A hydrophobic patch lying between an exposed strand and an acidic loop poses a mixed chemical problem: a binder has to cover nonpolar surface without stranding the polar groups beside it. A 92-residue minibinder faced such a site on the phage tail assembly chaperone (TAC) from Lactobacillaceae. All structures and outcomes here were computed, not measured.

Target sequence: MSKVLGFKSFTLPINGKDEKFSFNMRFSELLDEFVKGTNNGITFEVGLKMVMSKLIMEESPIALRDILLVANHAVGGKLTVKTLNDYFEEDGTDLDALSQMVITNLEETRFTSKVVAAVQKQAAAQ

Starting binder: SELVEALRRGGLTPEEKREAIEELSGNAGQAIFLIRNALAKIARHARALRSGRISPEEYRRLAARNARNLARLLRHLRSILRDLAAVIDAYN

Predicted complex (target, then binder):
């Protein structure tokens, strides 16, 4: 089966609303600003690798939240850290399934697939 | 909101219709992925109860959580499918 890598997007039911998320070029721009704001002087590729390592190797809910926040803002969404924290804390929210979905989407997205593959290779070597 | 406004006007261009169908189909696929994971977890917990790895009390707690998650995801999928049907029917 042939895959054409493009931009992956999805919706999630948050506070009774179907919130949108996208791993488009705007996502890459906003993530770059986010990682540089917390890690002075790093390149985008290094910052993305740090975030992916936290998500994949550490299973960090904070990394998952930050990725979702940036992806929501990439499509003009207005989610806040508080709203995503509340969503993560709701009884029944499956963080493992959400992480798997996000990782799969990033594996299949043109701008992130190489970094995700590199992190997964690094995790296998440990 | 763009989808709602286009539907209220009673028309989408052929290009807009195609794009909306692709987006909604993708959203449905992601919802189905989450539902499949919820069903797998339900099955896993049922096996754990039968094998004695978890107590009936712990199973009831996990089952309640799984049911709420699944119900929320099914409502989400239904919403997506409703929008998909509306886009398809916009010019019929």
């Amino acid at each position: 089966m042939s895959k054409v890598l493009g931009f992956k997007s999805f919706t999630l039911p948050i506070n009774g609303k179907d919130e949108k998320f996208s791993f488009n070029m705007r996502f890459s721009e906003l993530l770059d600003e986010f990682v540089k704001g917390t890690n002075n002087g790093i390149t985008f590729e290094v910052g993305l690798k740090m975030v992916m390592s936290k998500l994949i190797m550490e299973e960090s809910p904070i990394a998952l939240r930050d990725i979702l926040l940036v992806a929501n803002h990439a499509v003009g969404g207005k989610l806040t850290v508080k709203t995503l924290n509340d969503y993560f804390e709701e009884d029944g929210t499956d963080l493992d399934a959400l992480s798997q979905m996000v990782i799969t989407n990033l594996e299949e997205t043109r701008f992130t697939s190489k970094v995700v593959a590199a992190v997964q290779k690094q995790a296998a070597a440990q | 909101s763009e989808l709602v406004e286009a539907l209220r006007r009673g028309g989408l261009t052929p290009e807009e219709k195609r794009e909306a169908i692709e987006e909604l189909s993708g959203n449905a696929g992601q919802a189905i992925f989450l539902i499949r994971n919820a069903l797998a977890k339900i099955a896993r917990h049922a096996r754990a109860l039968r094998s004695g790895r978890i107590s009936p009390e712990e199973y009831r707690r996990l089952a309640a959580r799984n049911a709420r998650n699944l119900a929320r995801l099914l409502r989400h999928l239904r919403s997506i499918l409703r929008d998909l049907a509306a886009v398809i029917d916009a010019y019929n």

The binder's second helix lay across target Phe10, Ala97, Leu98 and Met101. Its third helix reached the target's strand residues Thr11 to Pro13 and Asp18, and the loop around Asp91. Each mutant was compared with the baseline, the best design up to that point.

The prediction for p.Phe33Met/p.Asn37Tyr/p.Asn69Gln/p.His76Met read: probably a far worse binder. The original residues had touched the target's helix, loop and strands, with binder His76 hydrogen-bonding to target Thr11 and Asp18. The mutant could not be placed reliably, and no single change could be blamed.

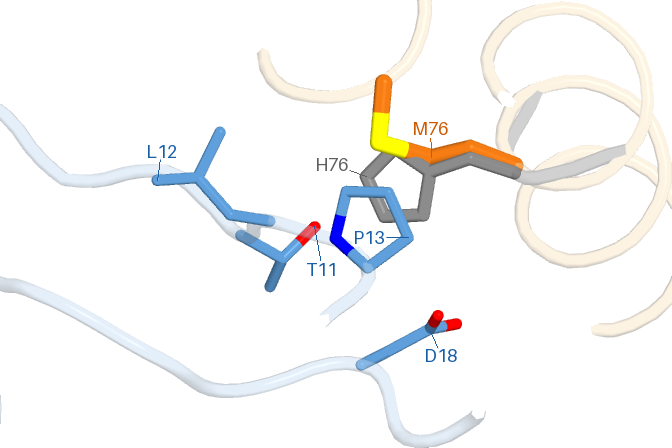
Change p.His76Met is overlaid on the baseline pose near Thr11, Pro13 and Asp18, with the old side chain gray, the new orange and target residues blue. These views use one predicted model apiece and draw its polar contacts as dashes; the discussion ignores those that don't recur across predictions.

Once p.Gln30Asn was introduced, the modelled interaction strengthened, and this mutant became the baseline. Both amides, projecting from helix 2, rested against target Phe10 and Met101 and hydrogen-bonded to Asn105. The contacts thus left the gain unexplained, although a shorter side chain may lose less freedom on binding.

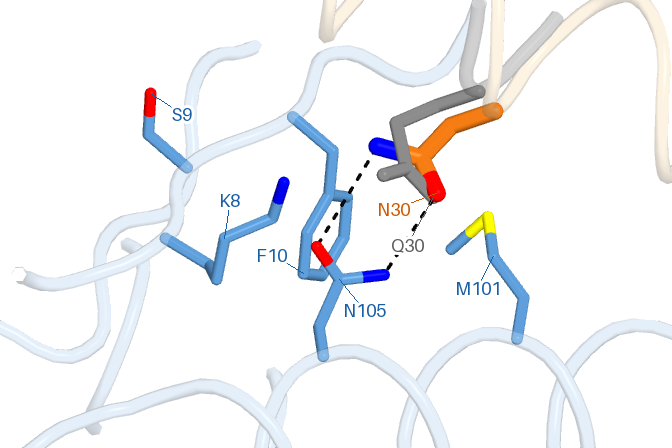
Change p.Gln30Asn is shown with target Phe10, Met101 and Asn105.

Here is what p.Arg65Gly did: it raised predicted affinity, and was carried forward. This helix 3 arginine had formed a salt bridge with target Asp91 and leaned on Gly92, whereas glycine hardly reached either. Binder Arg72 exchanged a hydrogen bond to target Thr93 for contact with Tyr87, and binder Leu73 met target Pro13. Removing bulk may have let the helix settle more comfortably.

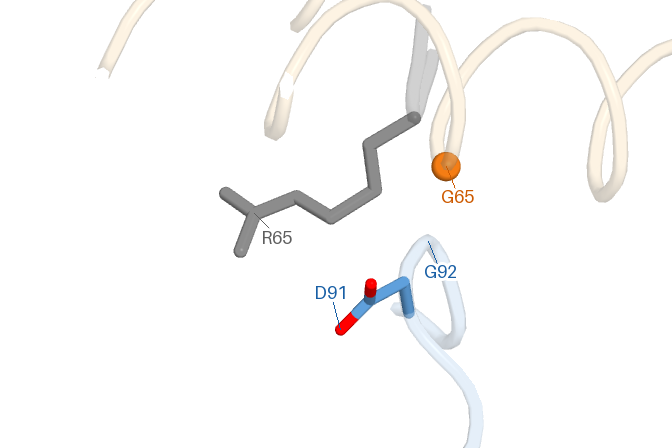
Change p.Arg65Gly is shown beside target Asp91 and Gly92.

For p.Glu23Asn, the computed verdict was a probably neutral change, so the baseline stood. Helix 2 lost its salt bridge to target Lys20, and the asparagine only grazed target Phe7 and Ser9. New hydrogen bonding from binder Asn27 to target Thr11 may have compensated.

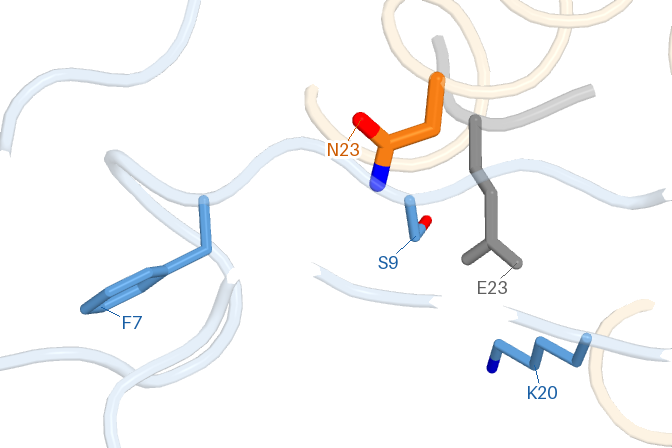
Change p.Glu23Asn is shown with target Phe7, Ser9 and Lys20.

With p.Asn66Gly in place, the predicted interaction persisted essentially unaltered, and the change was dropped. Either residue at this helix 3 position merely brushed target Gly92, so there was apparently little to lose.

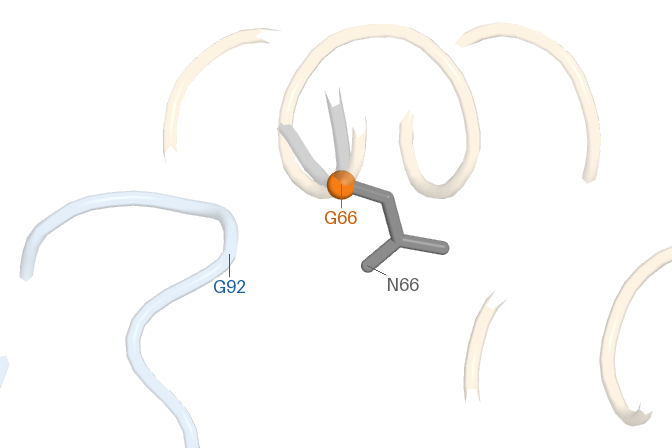
Change p.Asn66Gly is shown near target Gly92.

The effect of p.Arg72Gln was to keep predicted affinity about the same, and arginine stayed. Glutamine preserved the helix 3 contact with target Pro13 but gave up Tyr87 and the salt bridge to Glu90. Ion pairs compete with water, which may explain why this one seemed dispensable.

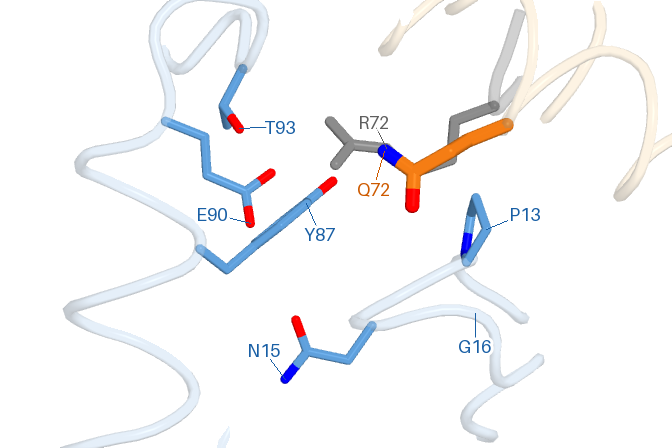
Change p.Arg72Gln is shown with target Pro13, Tyr87 and Glu90.

The prediction on p.Phe33His was a worse binder, and it was set aside. On helix 2, phenylalanine had covered target Ala97, Gln100 and Met101. Histidine still met Gln100 and Met101, and it hydrogen-bonded to the Ala97 backbone. That bond probably did not repay the cost of putting a polar ring on a largely nonpolar surface.

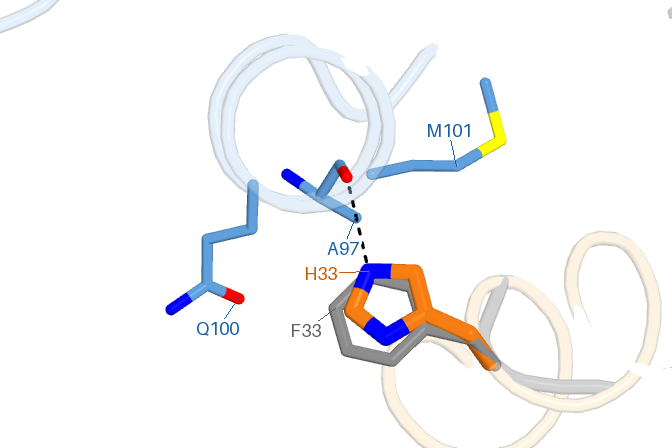
Change p.Phe33His is shown against target Ala97, Gln100 and Met101.

Once p.Gly65Ser was made, the computed interaction weakened, so glycine remained. Where glycine had left the target loop almost untouched, serine pressed on Asp91 and hydrogen-bonded to the Asp91 and Gly92 backbone. The bond from binder Arg72 to target Thr93 also returned. Since glycine had outperformed both arginine and serine, room at this position seemed worth more than added contacts.

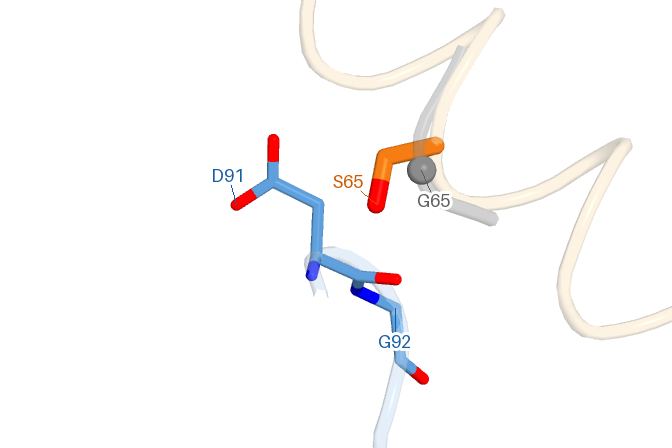
Change p.Gly65Ser is shown beside target Asp91 and Gly92.

What p.Lys41Arg did was leave expected affinity roughly unchanged, and it was not kept. In this baseline, the helix 2 lysine only skimmed target Gly92, Thr93 and Asp94. Arginine hydrogen-bonded to the Gly92 and Thr93 backbone and lay against Asp94, but ordering a long, well-hydrated side chain may have cancelled the benefit.

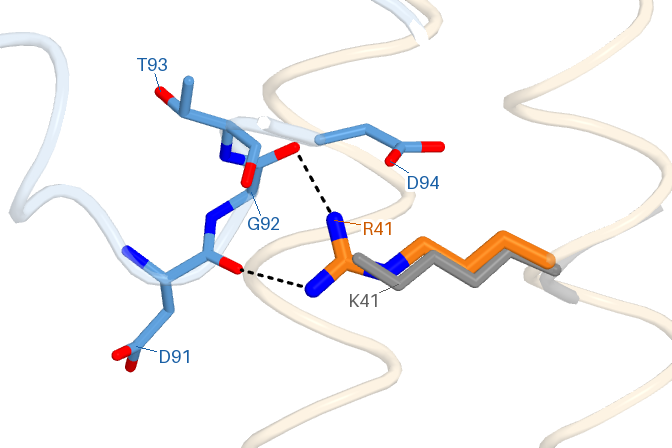
Change p.Lys41Arg is shown with target Gly92, Thr93 and Asp94.

The mutant p.Glu2Leu/p.Leu3Phe/p.Lys41Glu/p.His76Lys was predicted to be a far worse binder and was discarded. It adopted a different pose, in which binder Lys76 paired with target Glu33 and the histidine's hold on target Thr11, Leu12, Pro13 and Asp18 was gone. Binder Glu41 made no lasting contact, possibly repelled by the acidic loop, and helix 1 positions 2 and 3 made none before or after. Their separate effects could not be resolved.

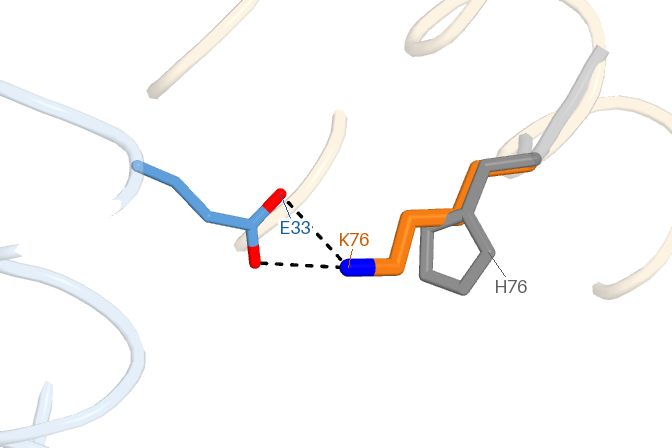
Change p.His76Lys is shown near target Glu33, with the old binder laid onto the new pose.

After p.Arg68Gln was introduced, the modelled interaction held about steady, and the baseline was retained. A helix 3 salt bridge to target Asp91 dwindled to a glancing contact, and binder Arg72 left target Tyr87. Again, an attractive-looking charge pair appeared to contribute little.

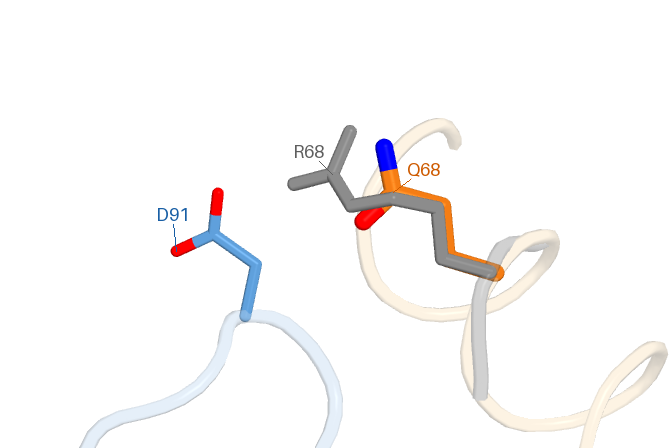
Change p.Arg68Gln is shown near target Asp91.

Here is what p.Asn27Ser/p.Leu34Arg/p.Lys41Arg/p.Arg68Glu did: it sharply lowered predicted affinity, and was rejected. No dependable pose emerged. Binder Asn27 had rested on target Phe10, and binder Leu34 on target Ala97 and Met101. Burying arginine in that hydrophobic patch was a plausible cause, as was facing target Asp91 with glutamate. Only p.Lys41Arg had been tested alone, with little effect.

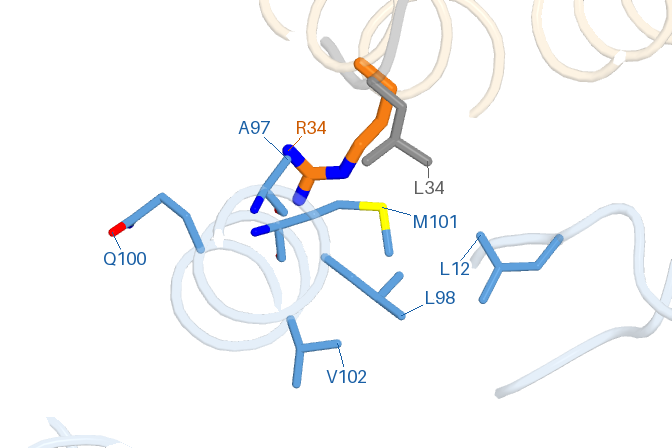
Change p.Leu34Arg is overlaid on the baseline pose among target Ala97, Leu98 and Met101.

The prediction for p.Gly26Ser/p.His76Ser/p.Ser79Arg/p.Tyr91Pro read: probably a better binder. All four changes entered the baseline. On helix 2, Ser26 hydrogen-bonded to the backbone of target Ser9, where glycine had offered nothing. Binder Glu23 and Asn27 also gained bonds to that strand, while the salt bridge to target Lys20 disappeared.

On helix 3, Ser76 gave up the histidine's packing but kept hydrogen bonds to target Thr11 and Asp18, and binder Arg79 replaced a hydrogen bond to Asp18 with a salt bridge. Binder loop position 91 stayed out of contact. A better polar match to the strands was a reasonable explanation, though no change could be credited individually.

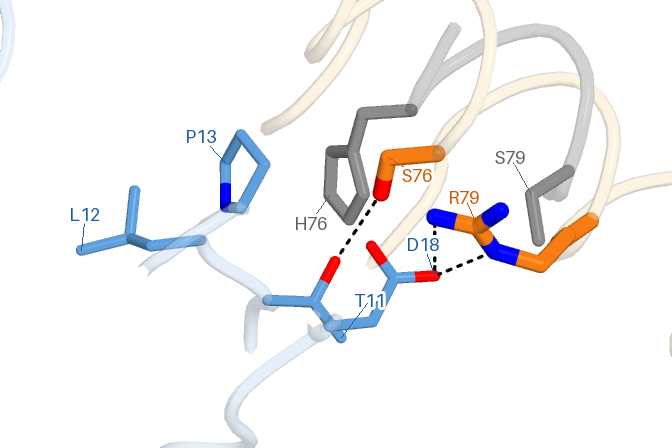
Changes p.His76Ser/p.Ser79Arg are shown with target Thr11, Leu12, Pro13 and Asp18.

Once p.Glu19Asp/p.Ser26Asn/p.Arg61Lys/p.Arg72Met was introduced, the predicted interaction remained much as before, and the mutant was not adopted. Binder position 26 switched its hydrogen bond from target Ser9 to Lys8, while binder Asp19 and Glu22 reached target Leu5. Lys61 and Met72 on helix 3 lacked the arginines' salt bridges to target Asp91 and Glu90, although methionine still touched Pro13. Gains and losses may have balanced.

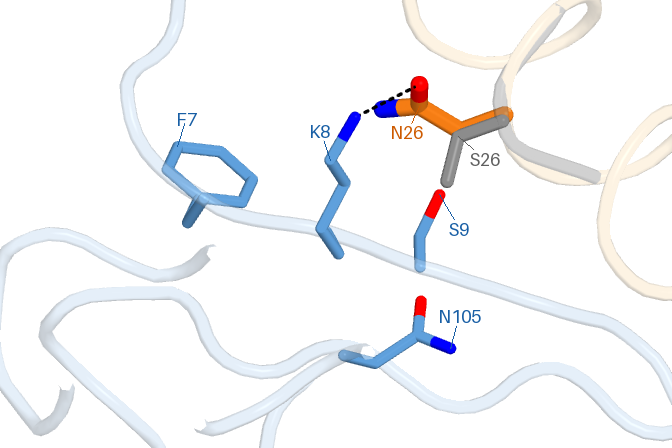
Change p.Ser26Asn is shown with target Phe7, Lys8, Ser9 and Asn105.

The effect of p.Phe33Ile was to lower computed affinity, so phenylalanine stayed. The ring had spanned target Ala97, Gln100 and Met101, but isoleucine scarcely reached Met101. A salt bridge from binder Lys41 to target Asp94 appeared without making up the difference. Together with the histidine mutant, this suggested that the position needed both reach and hydrophobicity.

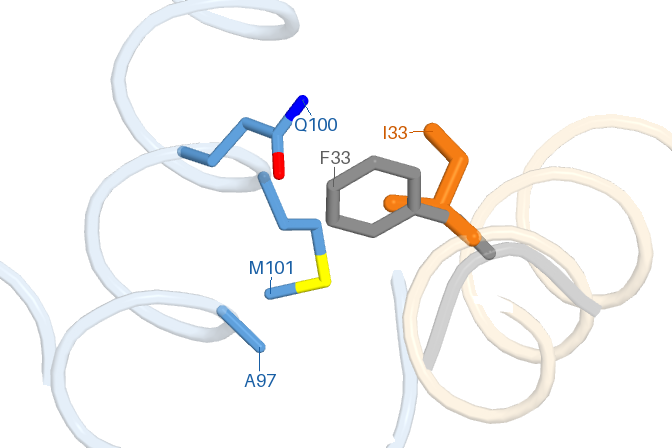
Change p.Phe33Ile is shown against target Ala97, Gln100 and Met101.

For p.Glu22Gly, the prediction was a probably neutral change, and glutamate was retained. Neither residue at this helix 2 position made persistent contact with the target.

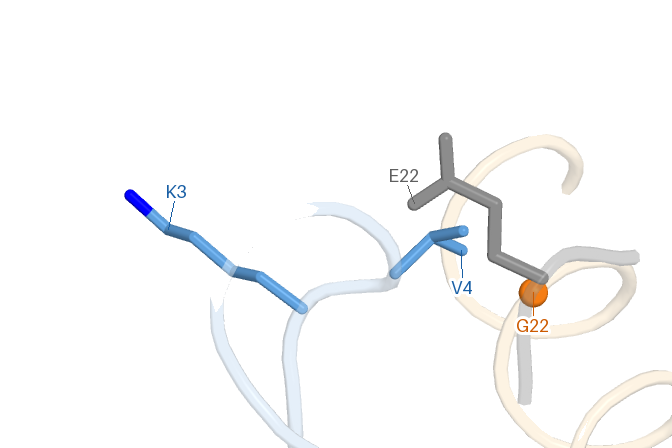
Change p.Glu22Gly is shown near target Lys3 and Val4.

The best design overall was therefore p.Gly26Ser/p.Gln30Asn/p.Arg65Gly/p.His76Ser/p.Ser79Arg/p.Tyr91Pro. It had a confidently modelled interface and was predicted to bind far better than the starting binder.

Final binder: SELVEALRRGGLTPEEKREAIEELSSNAGNAIFLIRNALAKIARHARALRSGRISPEEYRRLAAGNARNLARLLRSLRRILRDLAAVIDAPN

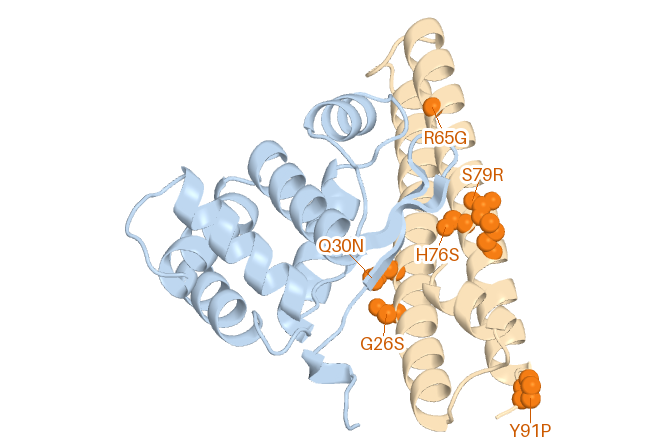
The whole final complex is shown with the target pale blue, the binder pale orange and the side chains that differ from the start as orange spheres.

Against this target, the predictions favored a hydrophobic center with a polar rim. At the center, binder Phe33 and Leu34 covered the target helix around Ala97 and Met101. Position 33 did best with a large nonpolar ring, and position 30 with a short amide beside target Phe10 and Asn105. Along the strands, the favored design used small hydrogen-bonding residues at binder positions 26, 27 and 76, and an arginine at 79 facing target Asp18, although support for these came only from combined changes. Next to the target's Asp91 and Gly92, binder position 65 did best as glycine.

The predictions argued against a polar ring or a shorter branched side chain at binder position 33, and against arginine or serine at 65. More tentatively, they disfavored a charge at 34 and long flexible side chains at 76. The salt bridges from binder positions 23, 68 and 72 could each be removed at little predicted cost, so fit appeared to matter more than pairing every available charge.